A binder for this carrier domain-containing protein from the Terrabacteria group faces a chemically mixed site. Greasy methionine, valine and isoleucine side chains lie on a mostly helical surface among tyrosines, serines and charged residues, so covering the nonpolar parts risks stranding polar groups away from water. All structures and binding effects here are computed estimates that experiments would have to confirm.

The target sequence is: MTMLGAITKLVREYVDVDDDQLTRDTDPVRDLHLNSYDLMSIIGRLESDLGIEIGERDVRRLVTLGDLDDYIRSKLAA

The starting binder, a 79-residue minibinder, is: SRSWLIILSLRRTGEDEAVLELEDENGRMIIFFRREGDRLFARIEVNGRTYFMEFRIREDQSLEKAAWRAFLRILRALR

Structure prediction before any mutation:
């Protein structure tokens, strides 16, 4: 499973959307109307599932699912 | 530029105290953190309910970092 695939699988647990709505350019707030609770819950689940640390400063810079994918890839490569 | 988090603040209110607030149009969560040595106490107010949680933390860790990590664990516990 690609990292973006893992992210979209988690997102679909919170919103009922088709796969074609979940791309690297998808903004989970603007496009999917995810609330802040669900967004932060997804972050926490990724942190736990992947065994990485996702910091407050880094979270504040994320905008799209692609940004999140890129960020996670960079953390795993470290 | 725009970020995901519409309203998320984590601010220190004292040497061993911090407040984290998460808010959007659907609801609000406020967490009051107080550090005592290697313990971090949290009072969580969300949707008209109050919860209390306690975390073991590293004493050399900044309060802000300890609070942030506790916040993520709180969300998983309350989900």
């Amino acid at each position: 499973m690609t990292m973006l695939g893992a992210i979209t699988k988690l997102v679909r647990e919170y919103v009922d959307v088709d796969d074609d709505q979940l791309t690297r350019d998808t903004d989970p707030v603007r496009d999917l109307h995810l609330n802040s609770y669900d967004l932060m819950s997804i972050i926490g689940r990724l942190e736990s599932d992947l065994g990485i640390e996702i910091g407050e400063r880094d979270v504040r810079r994320l905008v799209t699912l692609g940004d999140l994918d890129d960020y996670i890839r960079s953390k795993l490569a470290a | 530029s725009r970020s995901w988090l519409i309203i998320l603040s984590l601010r220190r209110t004292g040497e061993d105290e911090a407040v984290l607030e998460l808010e959007d149009e659907n609801g609000r969560m406020i967490i009051f953190f107080r550090r005592e040595g290697d313990r971090l106490f949290a009072r969580i107010e969300v949707n008209g309910r109050t919860y209390f949680m306690e975390f073991r933390i590293r004493e050399d860790q900044s309060l802000e970092k300890a609070a942030w990590r506790a916040f993520l664990r709180i969300l998983r516990a309350l989900r």

Each mutant is built from and compared with the incumbent, the best design so far.

What does W68F do in the binder's helix?

Prediction: The mutation is computed to be neutral, and the starting design stays. Trp68 lies against target Met40, Gly55, Glu56 and Val59 and hydrogen-bonds to the Ile54 backbone. Phenylalanine has no ring NH and keeps only Gly55 and Glu56, but binder Leu72 now reaches target Met40 and Gly44, perhaps compensating.

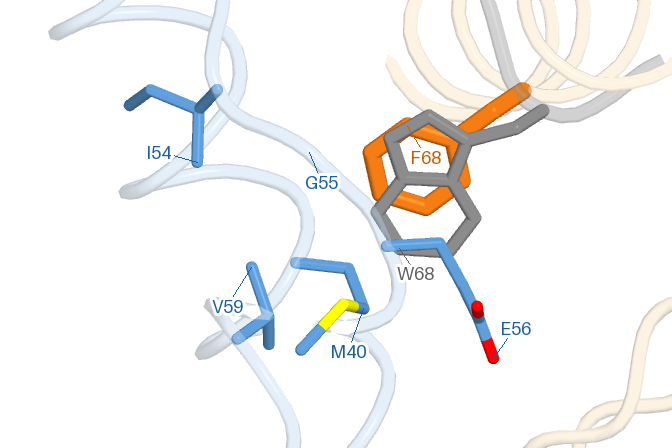
W68F is shown near target Met40, Ile54 and Val59, with the old side chain gray, the new one orange and target residues blue. Only one of the repeated predictions is pictured each time, with dashes for its possible hydrogen bonds; the text counts only contacts that most of the models share.

How do the loop mutations R2N and Q61R fare together?

Prediction: The pair is computed to be favorable and is carried forward. Asn2 replaces a salt bridge to target Asp27 with a hydrogen bond, removing a positive charge from beside target Arg30. Arg61, where glutamine had no steady partner, pairs with target Glu53 as binder Lys65 lets go of it. Either mutation could be responsible.

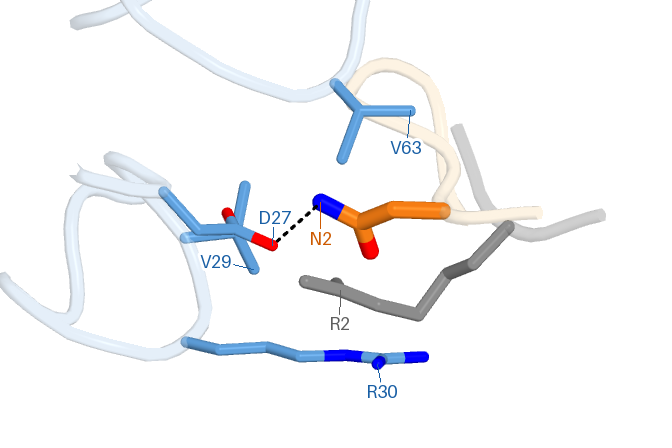
R2N is shown with target Asp27, Val29, Arg30 and Val63.

What if N2Y and W4Y put tyrosines in the binder's first loop?

Prediction: This mutant is computed to be strongly unfavorable. Neither tyrosine holds a steady contact. Asn2's bond to target Asp27 disappears, as does Trp4's extensive packing against target Pro28, Leu39, Met40, Ile43, Leu62, Val63 and Leu68. Losing that large nonpolar anchor is the likelier cause, though it is not tested alone.

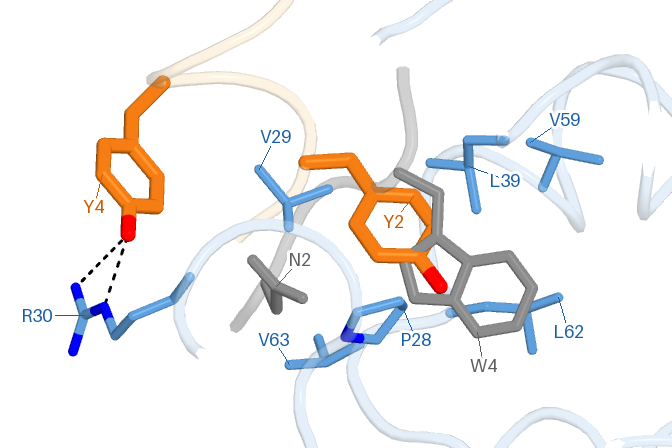
W4Y and N2Y are shown near target Pro28, Leu39 and Leu62, with the old binder laid onto the new pose.

Where does R28P with R61K lead?

Prediction: Together they are computed to be unfavorable. Lys61 preserves the salt bridge to target Glu53, and position 28 only grazes target Tyr37 before and after. Proline lacks a backbone NH and may distort the third strand, which could explain why binder Leu22 loses its backbone hydrogen bond to Tyr37.

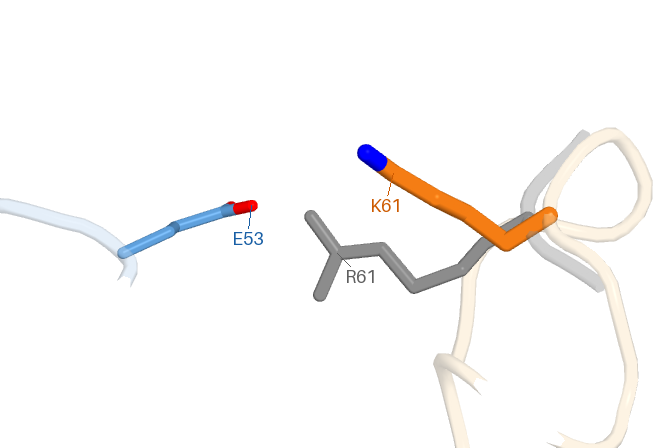
R61K is shown with target Glu53.

What comes of combining L8F, G27S, L72I and R76K?

Prediction: The combination is computed to be unfavorable. Phe8 gains packing on target Met40, Glu56, Val59 and Arg60, but Ile72 loses target Ile43, and Lys76 loses Arg45. Backbone hydrogen bonds from binder positions 22, 27 and 29 to target Tyr37 also vanish, suggesting that the added packing cannot make up for a disturbed sheet.

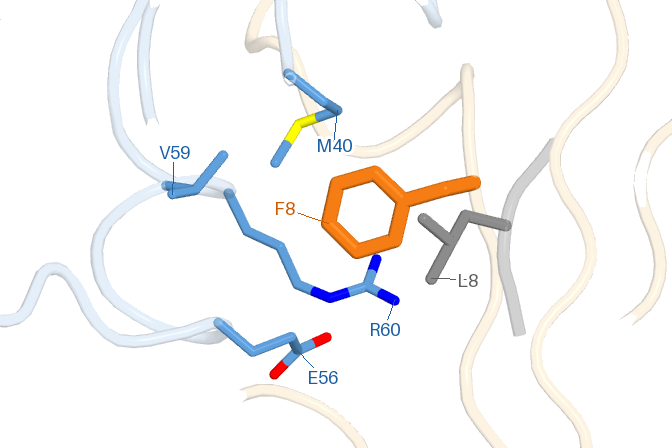
L8F is shown with target Met40, Glu56, Val59 and Arg60.

How does the binder respond to L22F in its second strand and R69K in its helix?

Prediction: The result is computed to be unfavorable. Phe22 still rests on target Ser36 and Tyr37 but lacks the backbone bond to Tyr37. The shorter Lys69 keeps the salt bridge to target Glu47 and drops Glu53. Binder Phe71 and Leu72 also leave target Met40 and Ile43, so the cost may be spread out.

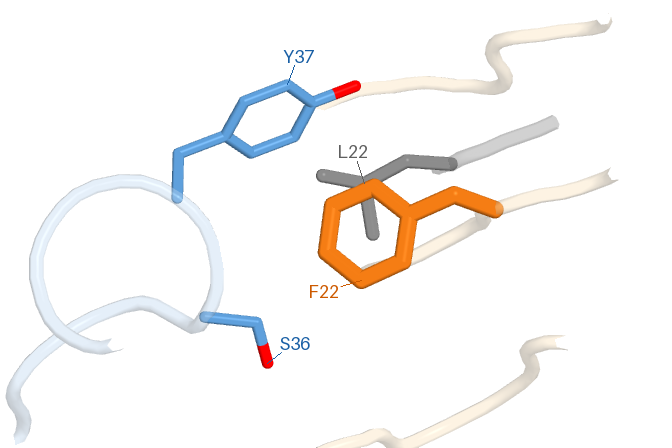
L22F is shown with target Ser36 and Tyr37.

What does L5P do on its own in the first loop?

Prediction: It is computed to be unfavorable. Leu5 covers target Met40, Val59 and Arg60, whereas the compact proline only brushes Ser36. Binder Leu22 and Gly27 also lose their backbone bonds to target Tyr37. In this setting, the loop seems to have no substitute for leucine's nonpolar reach.

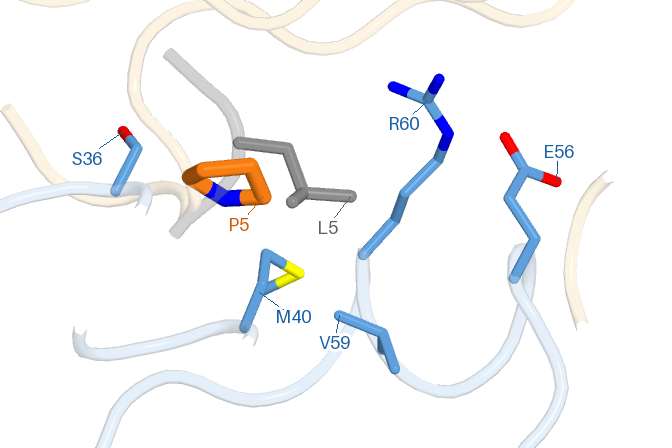
L5P is shown with target Ser36, Met40, Val59 and Arg60.

What follows from N2I, M29F, R69P and L75M?

Prediction: The set is computed to be strongly unfavorable, and no reliable complex emerges. The original residues engage target Asp27, Tyr37, Glu47, Glu53 and Met40. A proline within the binder's helix is a plausible culprit, but the mutations cannot be separated.

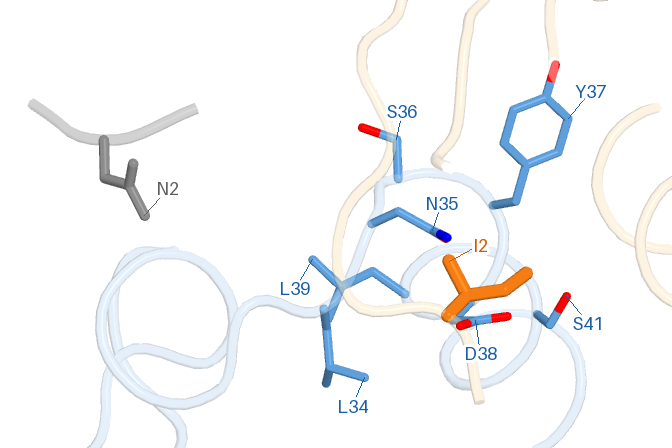
N2I is shown near target Asn35, Ser36 and Tyr37, with the mutant laid onto the earlier design's pose.

How do L22V, R28K, L75F and R76E perform as a group?

Prediction: They are computed to be unfavorable. Val22 loses target Ser36 and the backbone bond to Tyr37, while Glu76 gives up target Gly44 and Ser48, retaining Arg45. Yet Lys28 gains a backbone bond to Tyr37, and Phe75 extends from target Met40 to Tyr37 and Ser41. These mixed changes point to no clear cause.

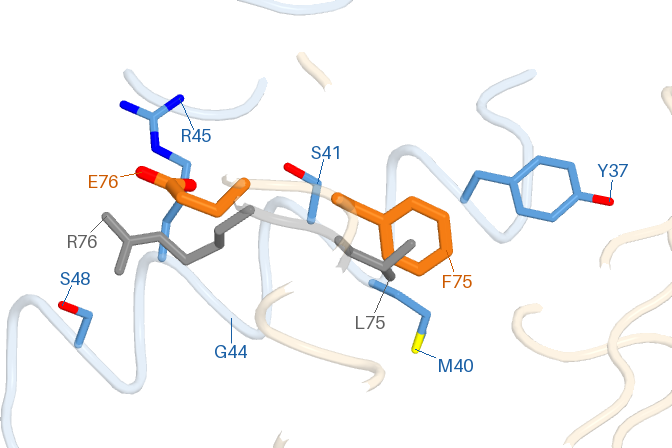
R76E and L75F are shown with target Tyr37, Met40, Arg45 and Ser48.

What happens when L8G removes a side chain from the first strand?

Prediction: This mutation is computed to be strongly unfavorable, leaving the binder without a dependable placement. Leu8 hydrogen-bonds to target Arg60 through its backbone, which glycine could also do. The likelier problem is that flexible glycine weakens the strand and its local packing.

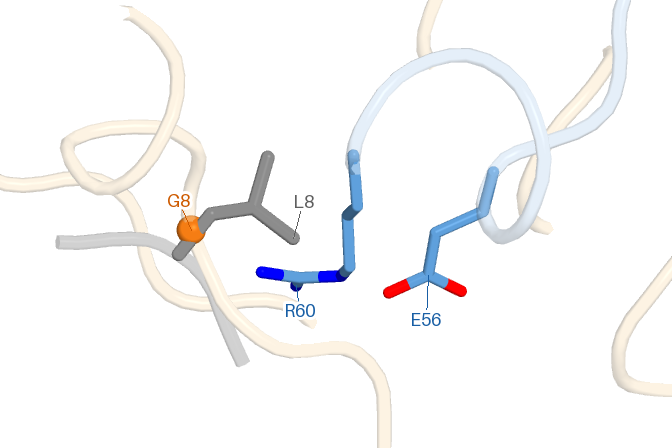
L8G is shown with target Glu56 and Arg60.

What is the effect of L5P, I6F, K65E and R76E together?

Prediction: This mutant is computed to be favorable and becomes the incumbent. Where Ile6 merely skims target Ser36, Phe6 packs against Ser36, Leu39 and Met40. Pro5 moves to target Val29, and binder Trp4 shifts from target Pro28 and Leu39 toward Arg60. Position 65 has no steady contact either way, and Glu76 only grazes target Arg45.

Since L5P alone is unfavorable, its effect appears to depend on its company. Phe6 may supply the nonpolar cover that Leu5 gave, although no mutant isolates I6F.

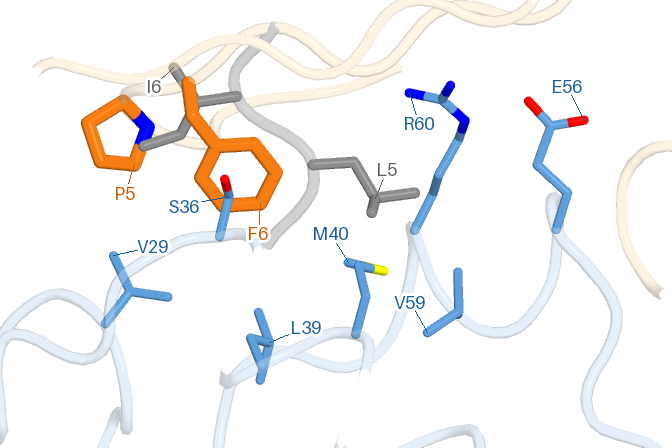
I6F and L5P are shown with target Val29, Ser36, Leu39 and Met40.

What does W68S do to the helix's side of the interface?

Prediction: The change is computed to be strongly unfavorable, with no trustworthy binding arrangement. Serine is too small to replace tryptophan's cover of target Gly55, Glu56 and Val59. Given the earlier tolerance of phenylalanine, ring bulk probably matters more than the hydrogen bond to target Ile54.

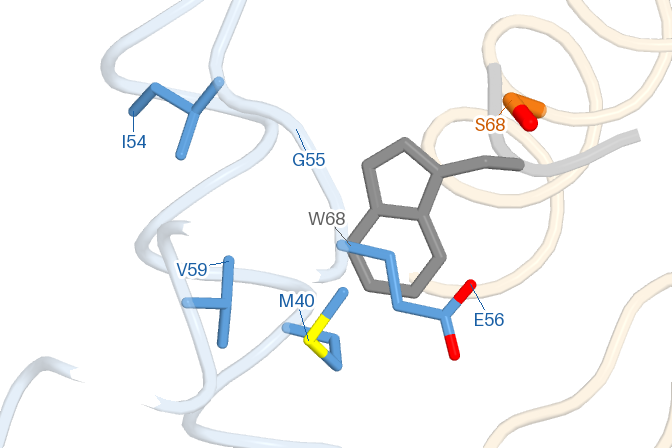
W68S is shown with target Ile54, Gly55, Glu56 and Val59.

How does D24L play out in the second strand?

Prediction: It is computed to be strongly unfavorable. Asp24 hydrogen-bonds to the side chain and backbone of target Ser36. Leucine is similar in size but cannot accept hydrogen bonds, and it touches only target Tyr37. Binder Gly27 loses its bond to Tyr37 too, suggesting that the aspartate positions this part of the sheet.

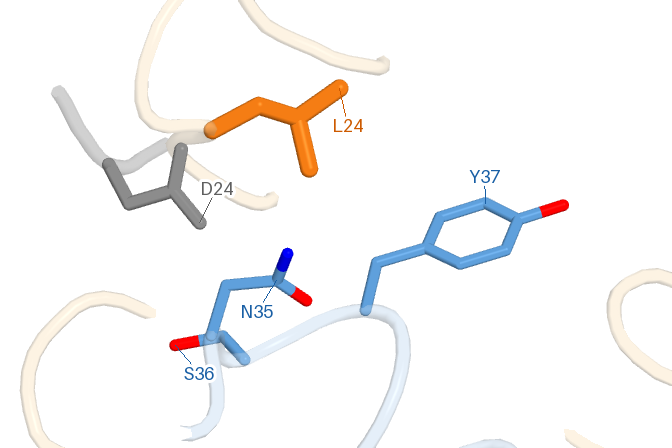
D24L is shown with target Asn35, Ser36 and Tyr37.

What about S1E, S9W, N26D and M29W?

Prediction: Collectively they are computed to be strongly unfavorable, and the docking becomes uncertain. Of the replaced residues, only Met29 has substantial contact, packing and backbone-bonding with target Tyr37. The tryptophans may crowd the sheet, but the contacts cannot settle this.

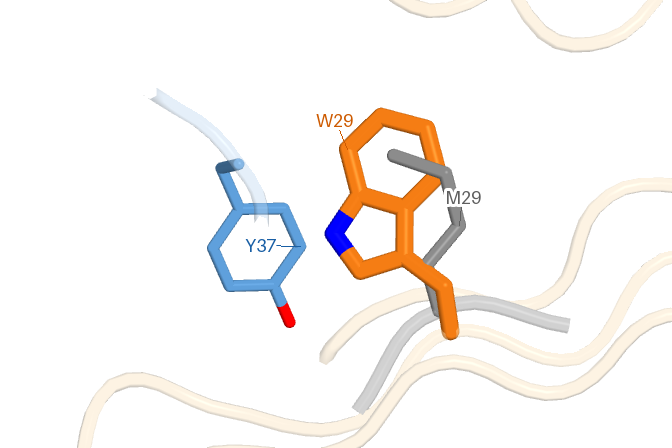
M29W is shown with target Tyr37.

How does a mutant carrying N2R, F6I, R58E and R61E compare?

Prediction: It is computed to be strongly unfavorable and yields no convincing complex. Positions 2 and 58 have little or no contact beforehand. F6I removes the ring from target Leu39 and Met40 while Pro5 remains, and R61E turns target Glu53's partner into a like charge. Both could contribute.

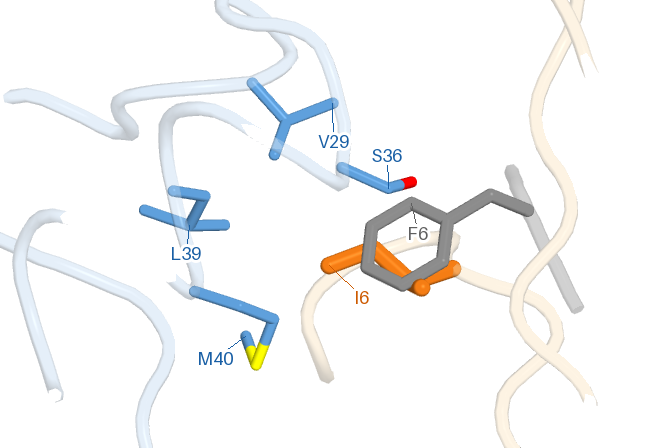
F6I is shown with target Val29, Ser36, Leu39 and Met40.

What does the loop mutation R61V do alone?

Prediction: Its effect is computed to be neutral, so the incumbent keeps Arg61. Valine gives up the salt bridge to target Glu53 and finds no new partner. The bridge therefore seems dispensable here, perhaps because water competes well for such charges.

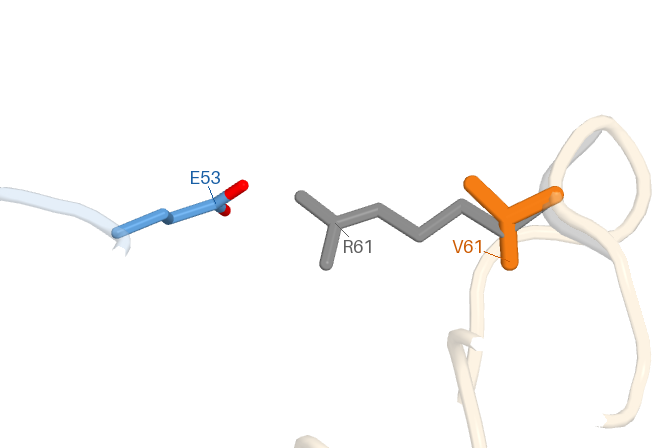
R61V is shown with target Glu53.

And if F6N accompanies R61E?

Prediction: The pair is computed to be strongly unfavorable. Neither new residue holds a steady contact, and binder Trp4 and Pro5 slip off target Met40 and Val29, respectively. Because Arg61's bridge appears expendable, losing Phe6's nonpolar packing is the stronger suspect, though repulsion between Glu61 and target Glu53 cannot be excluded.

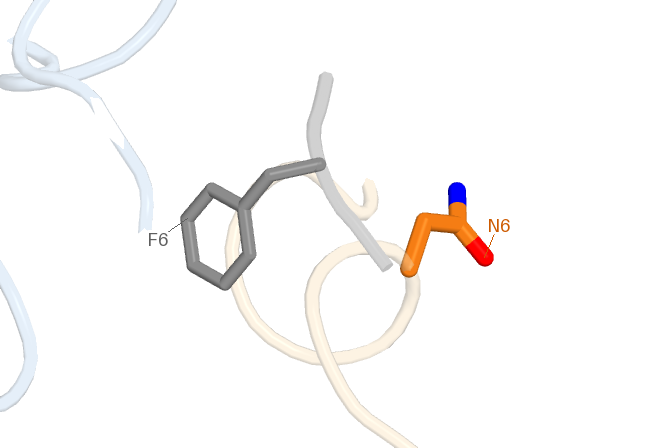
F6N is shown with the old binder laid onto the new pose and no target residue near enough to draw.

What does E21L do in the second strand?

Prediction: The mutation is computed to be favorable and is kept. Neither glutamate nor leucine steadily touches the target, so contacts do not explain the gain. Leucine may suit the binder's own sheet better.

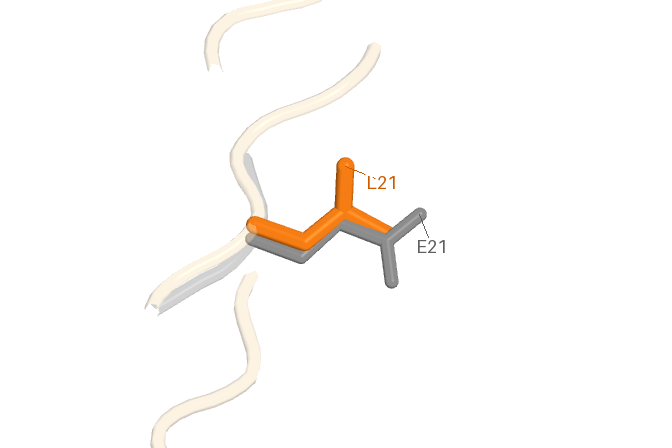
E21L is shown with no target residue near enough to draw.

The best design overall carries R2N, L5P, I6F, E21L, Q61R, K65E and R76E. It is computed to be far more favorable than the start, with a confidently modelled interface.

Its sequence is: SNSWPFILSLRRTGEDEAVLLLEDENGRMIIFFRREGDRLFARIEVNGRTYFMEFRIREDRSLEEAAWRAFLRILEALR

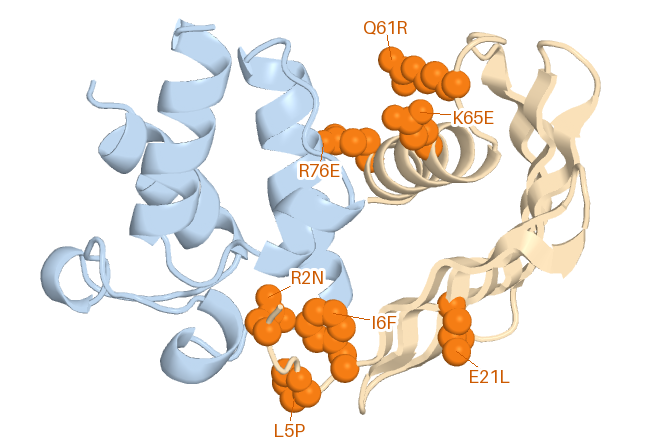
The final complex is shown with the target pale blue, the binder pale orange and side chains that differ from the start as orange spheres.

For this target, the predictions favor nonpolar cover around Met40, supplied by binder Trp4, Phe6, Leu8, Phe71 and Leu75. They favor an aromatic ring at binder position 6, at least beside Pro5, and another at 68 over target Gly55, Glu56 and Val59.

At target Ser36 they favor a hydrogen-bond acceptor, binder Asp24, with Leu22 packed alongside and the backbone of binder residues 27 to 29 bonding to target Tyr37. Binder Arg69 and Arg79 pair with target Glu47 and Glu13, though neither is tested alone, and Arg61 appears optional.

The modelled designs argue against small side chains at binder positions 8 and 68, a nonpolar one at 24, and proline at 5 without accompanying changes. Less certainly, since the mutations come in groups, they discourage replacing Trp4 or Phe6, adding bulk at 29, or putting proline in the helix or strands.